Target, a RecX family transcriptional regulator from Oenococcus oeni: RLKDEKYLDDKIYAENFVRTQANLQAAGPLVISQKLKLVGIPNTDIEAALAVYETNDQMENALSLAEKYQKHYSKNSIIKQKQKINQALYTKGYDSDLIKATIDKLVFEEDNKQQLE

Starting design, an 83-residue minibinder: MSEEEEEYEAIRGKHLAGNVMSWIREAEEEGAKYTEEDLVDVLSGFEEFLRKFLSRNPDVEDVREALERLRRAIEEVRRKGRQ

Backbone model:
Amino acid sequence: RLKDEKYLDDKIYAENFVRTQANLQAAGPLVISQKLKLVGIPNTDIEAALAVYETNDQMENALSLAEKYQKHYSKNSIIKQKQKINQALYTKGYDSDLIKATIDKLVFEEDNKQQLE
Amino acid sequence: MSEEEEEYEAIRGKHLAGNVMSWIREAEEEGAKYTEEDLVDVLSGFEEFLRKFLSRNPDVEDVREALERLRRAIEEVRRKGRQ
């Protein structure tokens, strides 16, 4: 769609897009970056806008989504719950390291039966 | 479709393949703490996901390799369950 003042100021467009995608869609940086590239935003503006979407904010969004999936699949095995969370976070555009860190932070009660150590 | 989208899917495919490989390693090293049914269910879920990815992106080698390795892992889980 052709347009408006946001195309004329790529930096402001990218900043607003990252904020909206992170806050309203819980999107990860890989999906956000791709969408900005497809509308023609220069890589430097994309990188600058994504720098504000720090790892802690990404983790907060990923955990919120993961907890919803954990509840949704609560009758499934713990390993299946982790798989469903993994796939959902991948689809949302979070990188592999963040996905692993997110799953590692979740509490799964059945893991205590192994008497860790 | 576009060259930009193809590059993106190749990067995403490499990340997906690496992620799935880590799950295969866990199944091989820590599988005793899971039932055969749960392991097959999870690995088969990844197989379906990788097949869908390849149907849209058939030339992403990392994902093709991960799929082949995953199929061997499923066979091994089932073989051990028959012992």

The site is mostly helical, taking in target L30, Q34 and L38 and a stretch from S77 to K100. The binder meets it with its first two helices. All structures and outcomes here are model predictions, so experiments could tell a different story. Each mutant is built on and compared with the reference, the best design so far.

Q: Say we engineer Y to F at position 34, G to W at 45 and F to Y at 53 into the binder. Gain, loss, or no real change in binding?

A: A predicted loss. F34 keeps the contact with target I79, W45 presses on target Q87, which glycine only grazes, and Y53 drifts from target Y90. The binder shifts, perhaps to accommodate the added bulk.

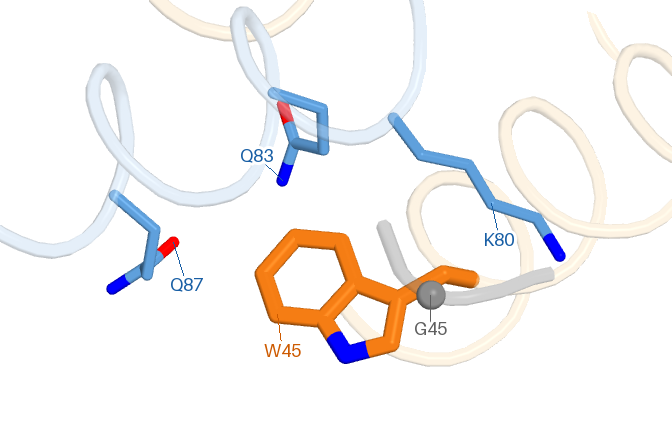
G to W at position 45, with the old residue gray, the new orange, and target K80, Q83 and Q87 blue. Here and below, any dashes link polar atoms that lie close in one sampled model; some don't hold up in repeat predictions, and the text doesn't count them.

Q: Do R to F at position 12, F to T at 46 and F to A at 49 make the binder less effective?

A: Yes, far less in the prediction, which finds no reliable bound arrangement. Removing R12, hydrogen-bonded to target Y90, and the rings covering target Q83, Q87 and Y90 probably strips away too much.

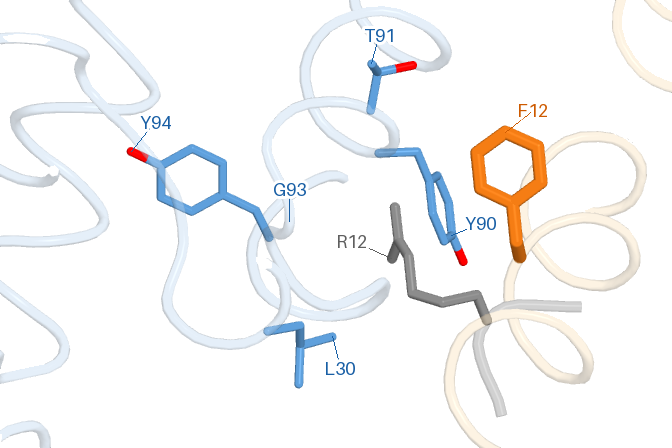
R to F at position 12, with target L30, Y90 and T91.

Q: Where does the mutant with W to F at position 23 and E to L at 26 stand?

A: Ahead in predicted binding, so it becomes the reference. F23 keeps tryptophan's contacts with target K82, Q83 and N86 and adds I79, which position 26 now reaches too. Covering that nonpolar side chain plausibly helps. Binder H15 also gains hydrogen bonds to target S96.

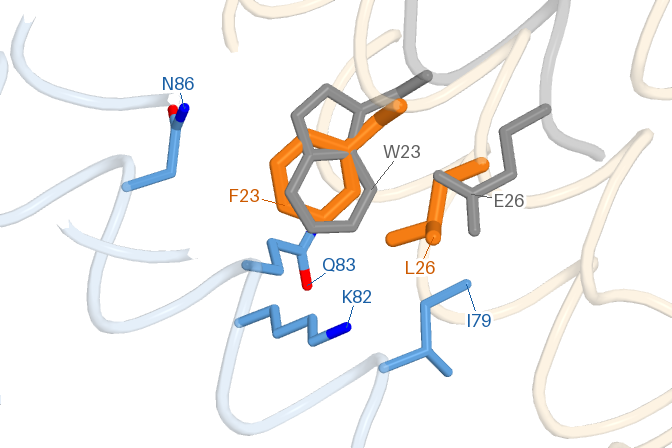
W to F at position 23 and E to L at 26, with target I79, K82, Q83 and N86.

Q: Would H to V at position 15 and V to L at 42 tighten or loosen the grip?

A: Loosen it greatly, as modelled. Valine's side chain cannot hydrogen-bond, and it trades target D95 and S96 for Y90. L42 loses target K80 and the backbone hydrogen bond to Q83.

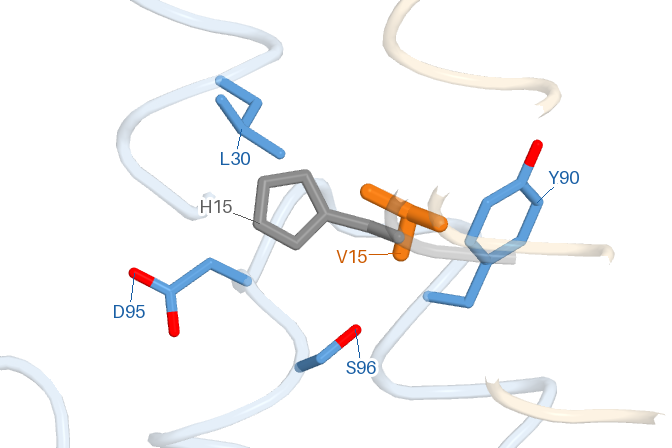
H to V at position 15, with target Y90, D95 and S96.

Q: Say we introduce E to K at position 4, R to K at 12 and L to Y at 39. Gain, loss, or no real change?

A: A large predicted loss. K12 keeps arginine's charge but loses its packing on target Y90 and its hydrogen bond to that residue's backbone. K4 brings a like charge near target K37. Y39's firmer contact with target I79 apparently cannot compensate.

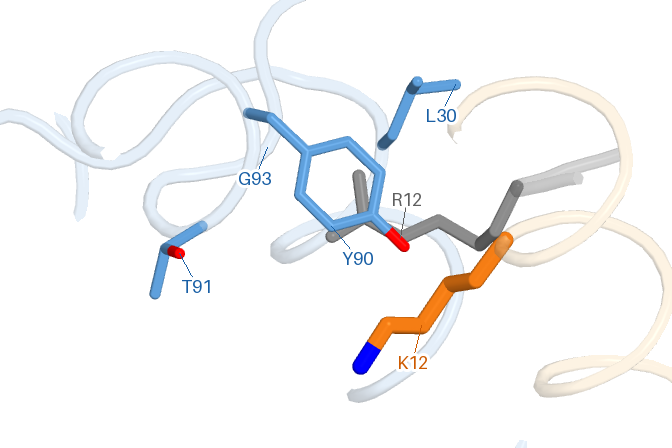
R to K at position 12, with target L30, Y90 and T91.

Q: Do I to V at position 11, F to Y at 46 and F to W at 53 render the binder less effective?

A: Yes, much less, by prediction. V11 gives up only a faint touch on target L30, while Y46 adds target Q87 and W53 hydrogen-bonds to target Y90. The contacts do not explain this result.

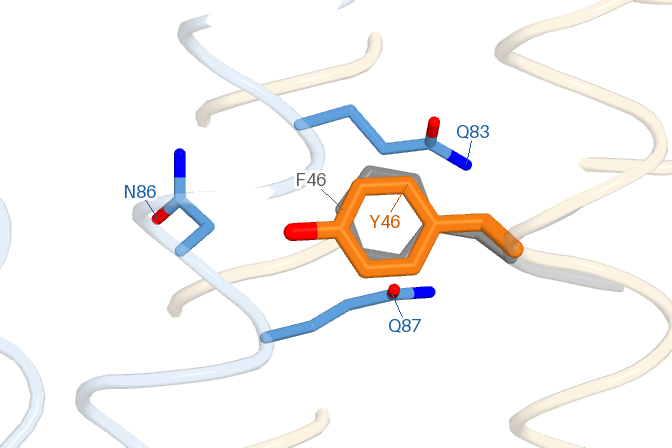
F to Y at position 46, with target Q83, N86 and Q87.

Q: Where do N to L at position 19, F to W at 46 and G to A at 81 leave the binder?

A: Ahead in computed binding, and all three carry forward into the reference. L19 exchanges a hydrogen bond to target N86 for packing against Y90, S96 and I99, a largely nonpolar patch that should suit leucine. The larger ring at 46 extends from target Q83 to N86 and Q87. A81, in helix 3, makes no lasting contact.

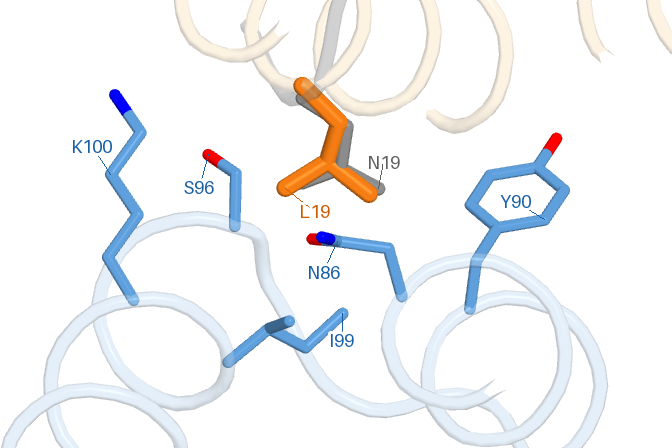
N to L at position 19, with target N86, Y90, S96 and I99.

Q: Would S to A at position 22 and F to M at 49 tighten or loosen the grip?

A: Likely neither, the prediction says, so the reference stays. A22 drops a hydrogen bond to target K100. Flexible, nonpolar methionine covers target Q87 and Y90 as phenylalanine does.

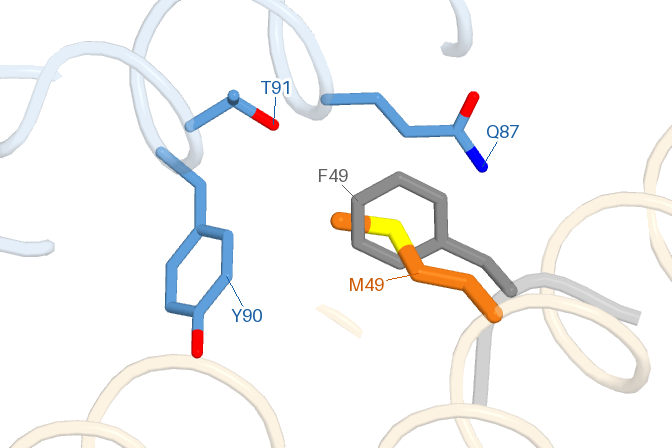
F to M at position 49, with target Q87, Y90 and T91.

Q: Say we make F to W at position 23 and F to Q at 49. Gain, loss, or no real change?

A: A modelled loss. W23 adds target N86, while polar Q49 hydrogen-bonds to target Q87 but leaves Y90. Binder H15 also loses its hydrogen bonds to target S96.

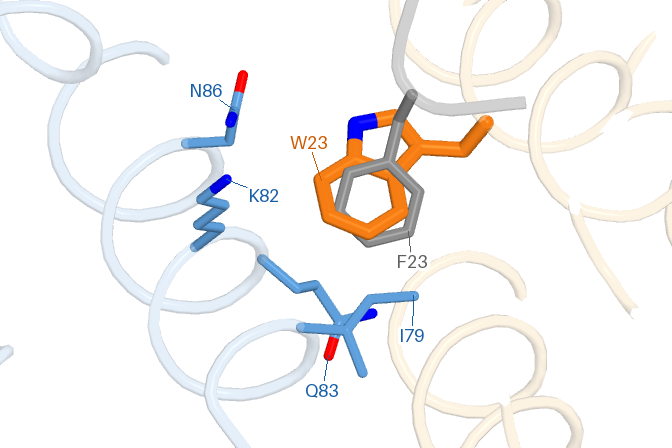
F to W at position 23, with target I79, K82, Q83 and N86.

Q: Do E to K at position 4, F to A at 23 and F to I at 49 make binding less effective?

A: Yes, far less, as computed. I49 retains target Q87 and Y90, but K4 leaves target K37, possibly repelled, and alanine seems too short to cover target I79, K82 and Q83. The binder settles differently.

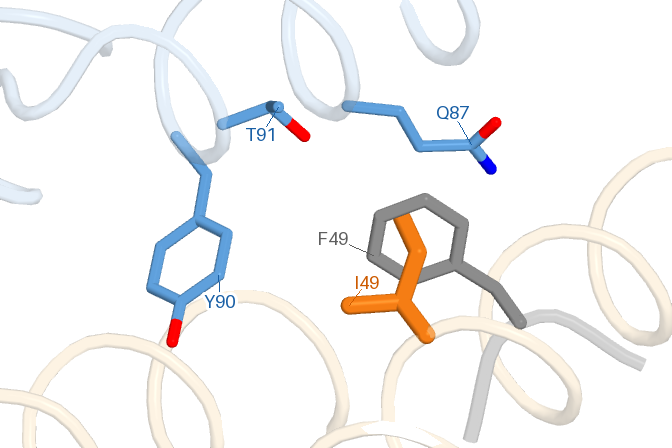
F to I at position 49, with target Q87, Y90 and T91.

Q: Where does the mutant with L to N at position 19, F to W at 23 and W to F at 46 stand?

A: Far behind the reference in predicted binding. All three restore starting residues. N19 abandons target Y90, S96 and I99 for N86, and F46 loses target Q87. W23's added contact with target N86 seems a poor return.

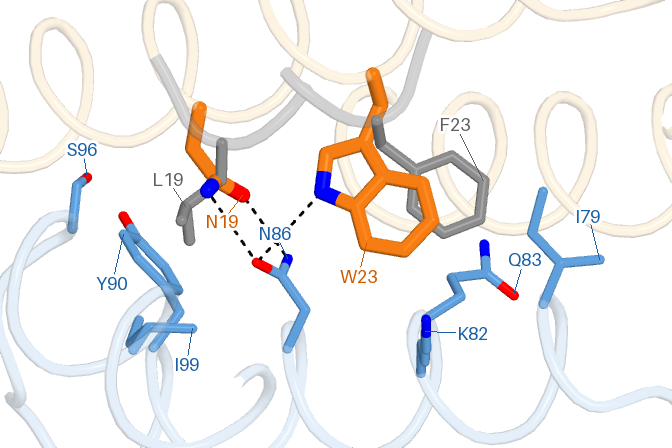
F to W at position 23 and L to N at 19, with target I79, N86, Y90 and I99.

Q: Would L to R at position 19, S to D at 22 and F to L at 23 tighten or loosen the grip?

A: Loosen it sharply, by prediction. No dependable placement emerges, so the new contacts are unknown. Charged arginine may fit poorly where leucine meets target Y90 and I99.

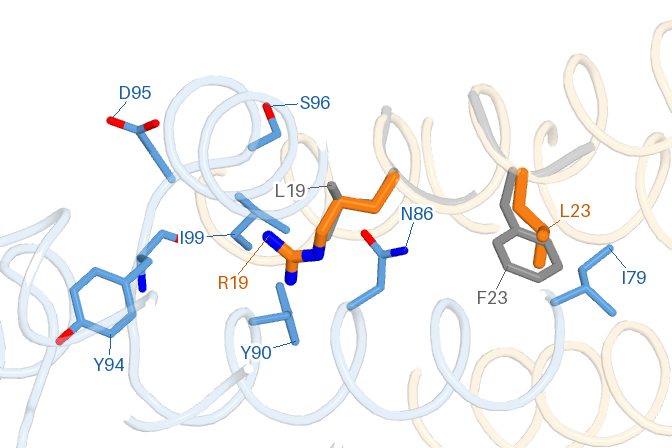
L to R at position 19 and F to L at 23, laid onto the reference's pose, with target I79, Y90 and I99.

Q: Say we engineer F to I at position 23, V to A at 42 and F to M at 49. Gain, loss, or no real change?

A: No real change is predicted, and the reference stays. The smaller I23 and A42 keep only target I79, while M49 holds target Q87 and Y90. New contacts, including binder L26 on target I79, may offset the losses.

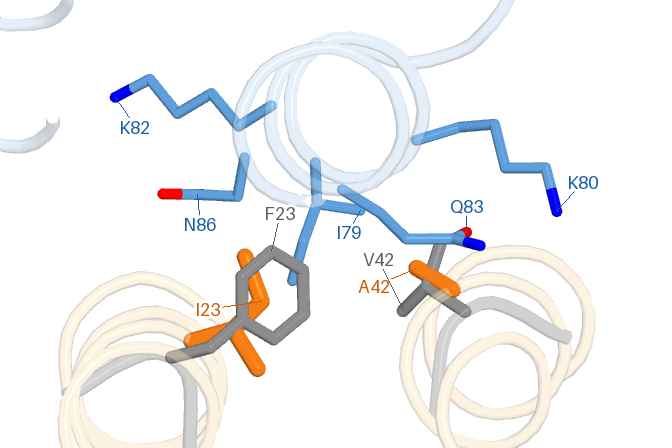
V to A at position 42 and F to I at 23, with target I79, K80, K82 and Q83.

Q: Do L to F at position 16, F to N at 49 and F to A at 53 render the binder less effective?

A: Yes, much less, as modelled. F16 still rests on target Y90, but N49 and A53 no longer reach it, probably leaving that ring poorly covered. Binder H15 loses its hydrogen bonds to target S96.

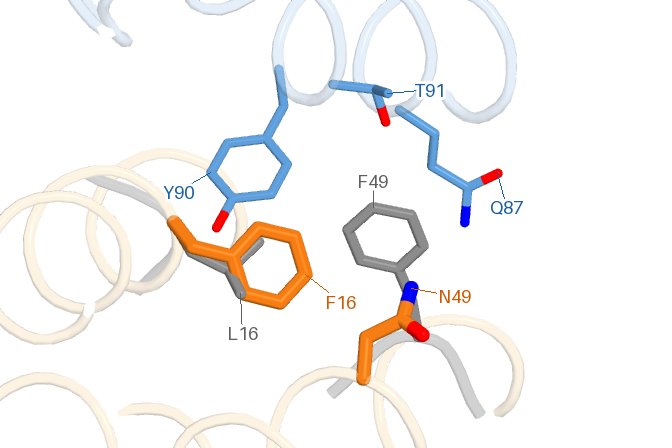
F to N at position 49 and L to F at 16, with target Q87, Y90 and T91.

Q: Where do R to N at position 12, L to Y at 19 and W to M at 46 put the binder?

A: Far behind the reference, by prediction. Short N12 stops packing against target L30 and Y90, Y19 leaves the target I99 patch for N86, and M46 keeps only target Q83.

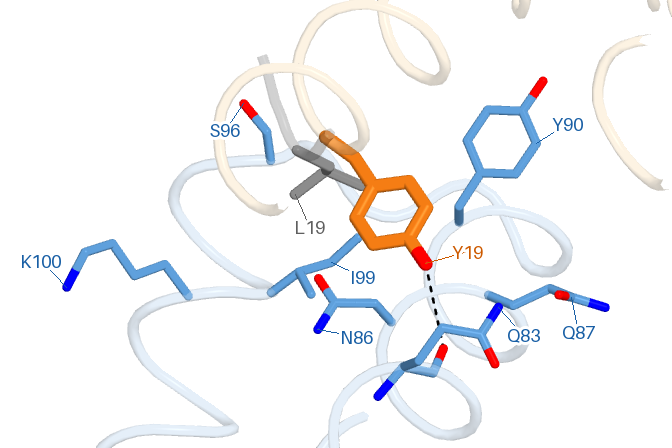
L to Y at position 19, with target N86, Y90, S96 and I99.

Q: Would F to A at position 23 and D to Y at 41 tighten or loosen the grip?

A: Loosen it, the model suggests. A23 loses target I79, K82 and Q83. Y41 lies against target K80 and Q83 but, being uncharged, forfeits aspartate's salt bridge to K80.

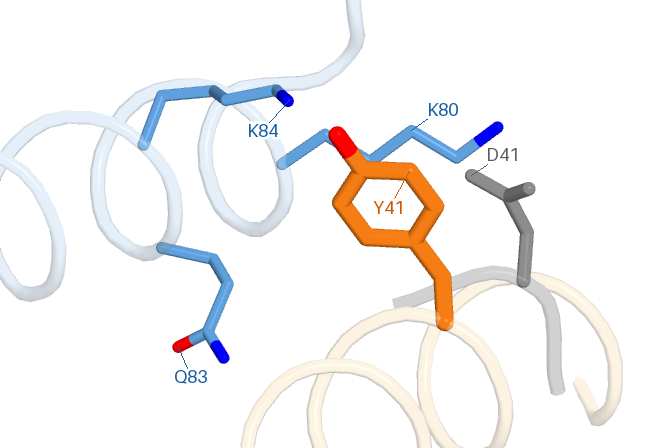
D to Y at position 41, with target K80, Q83 and K84.

The best design, predicted to bind far better than the start, carries N to L at position 19, W to F at 23, E to L at 26, F to W at 46 and G to A at 81: MSEEEEEYEAIRGKHLAGLVMSFIRLAEEEGAKYTEEDLVDVLSGWEEFLRKFLSRNPDVEDVREALERLRRAIEEVRRKARQ

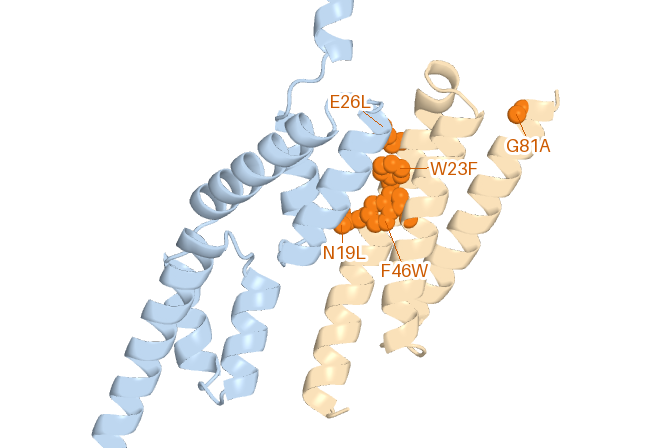
The final complex, with the target pale blue, the binder pale orange and side chains that differ from the start as orange spheres.

Because every mutant combines substitutions, preferences at single positions are inferences. Around target Y90, the predictions favor binder R12 for packing and hydrogen bonds, leucines at 16 and 19, and phenylalanine or methionine at 49, with binder H15 hydrogen-bonding to target S96 nearby. Along target I79 to Q87, they favor a broad tryptophan at binder position 46 and phenylalanine at 23, supported by binder Y34, V42 and the D41 salt bridge. Isoleucine at 23 and alanine at 42 are tolerated together, alongside methionine at 49.

The predictions argue against replacing binder R12 or H15, and against polar or charged residues at 19, polar ones at 49, and alanine or tryptophan at 23. Extra aromatic bulk at 45 or 53, or tyrosine at 46, also accompanies weaker predicted binding, even where it adds contacts.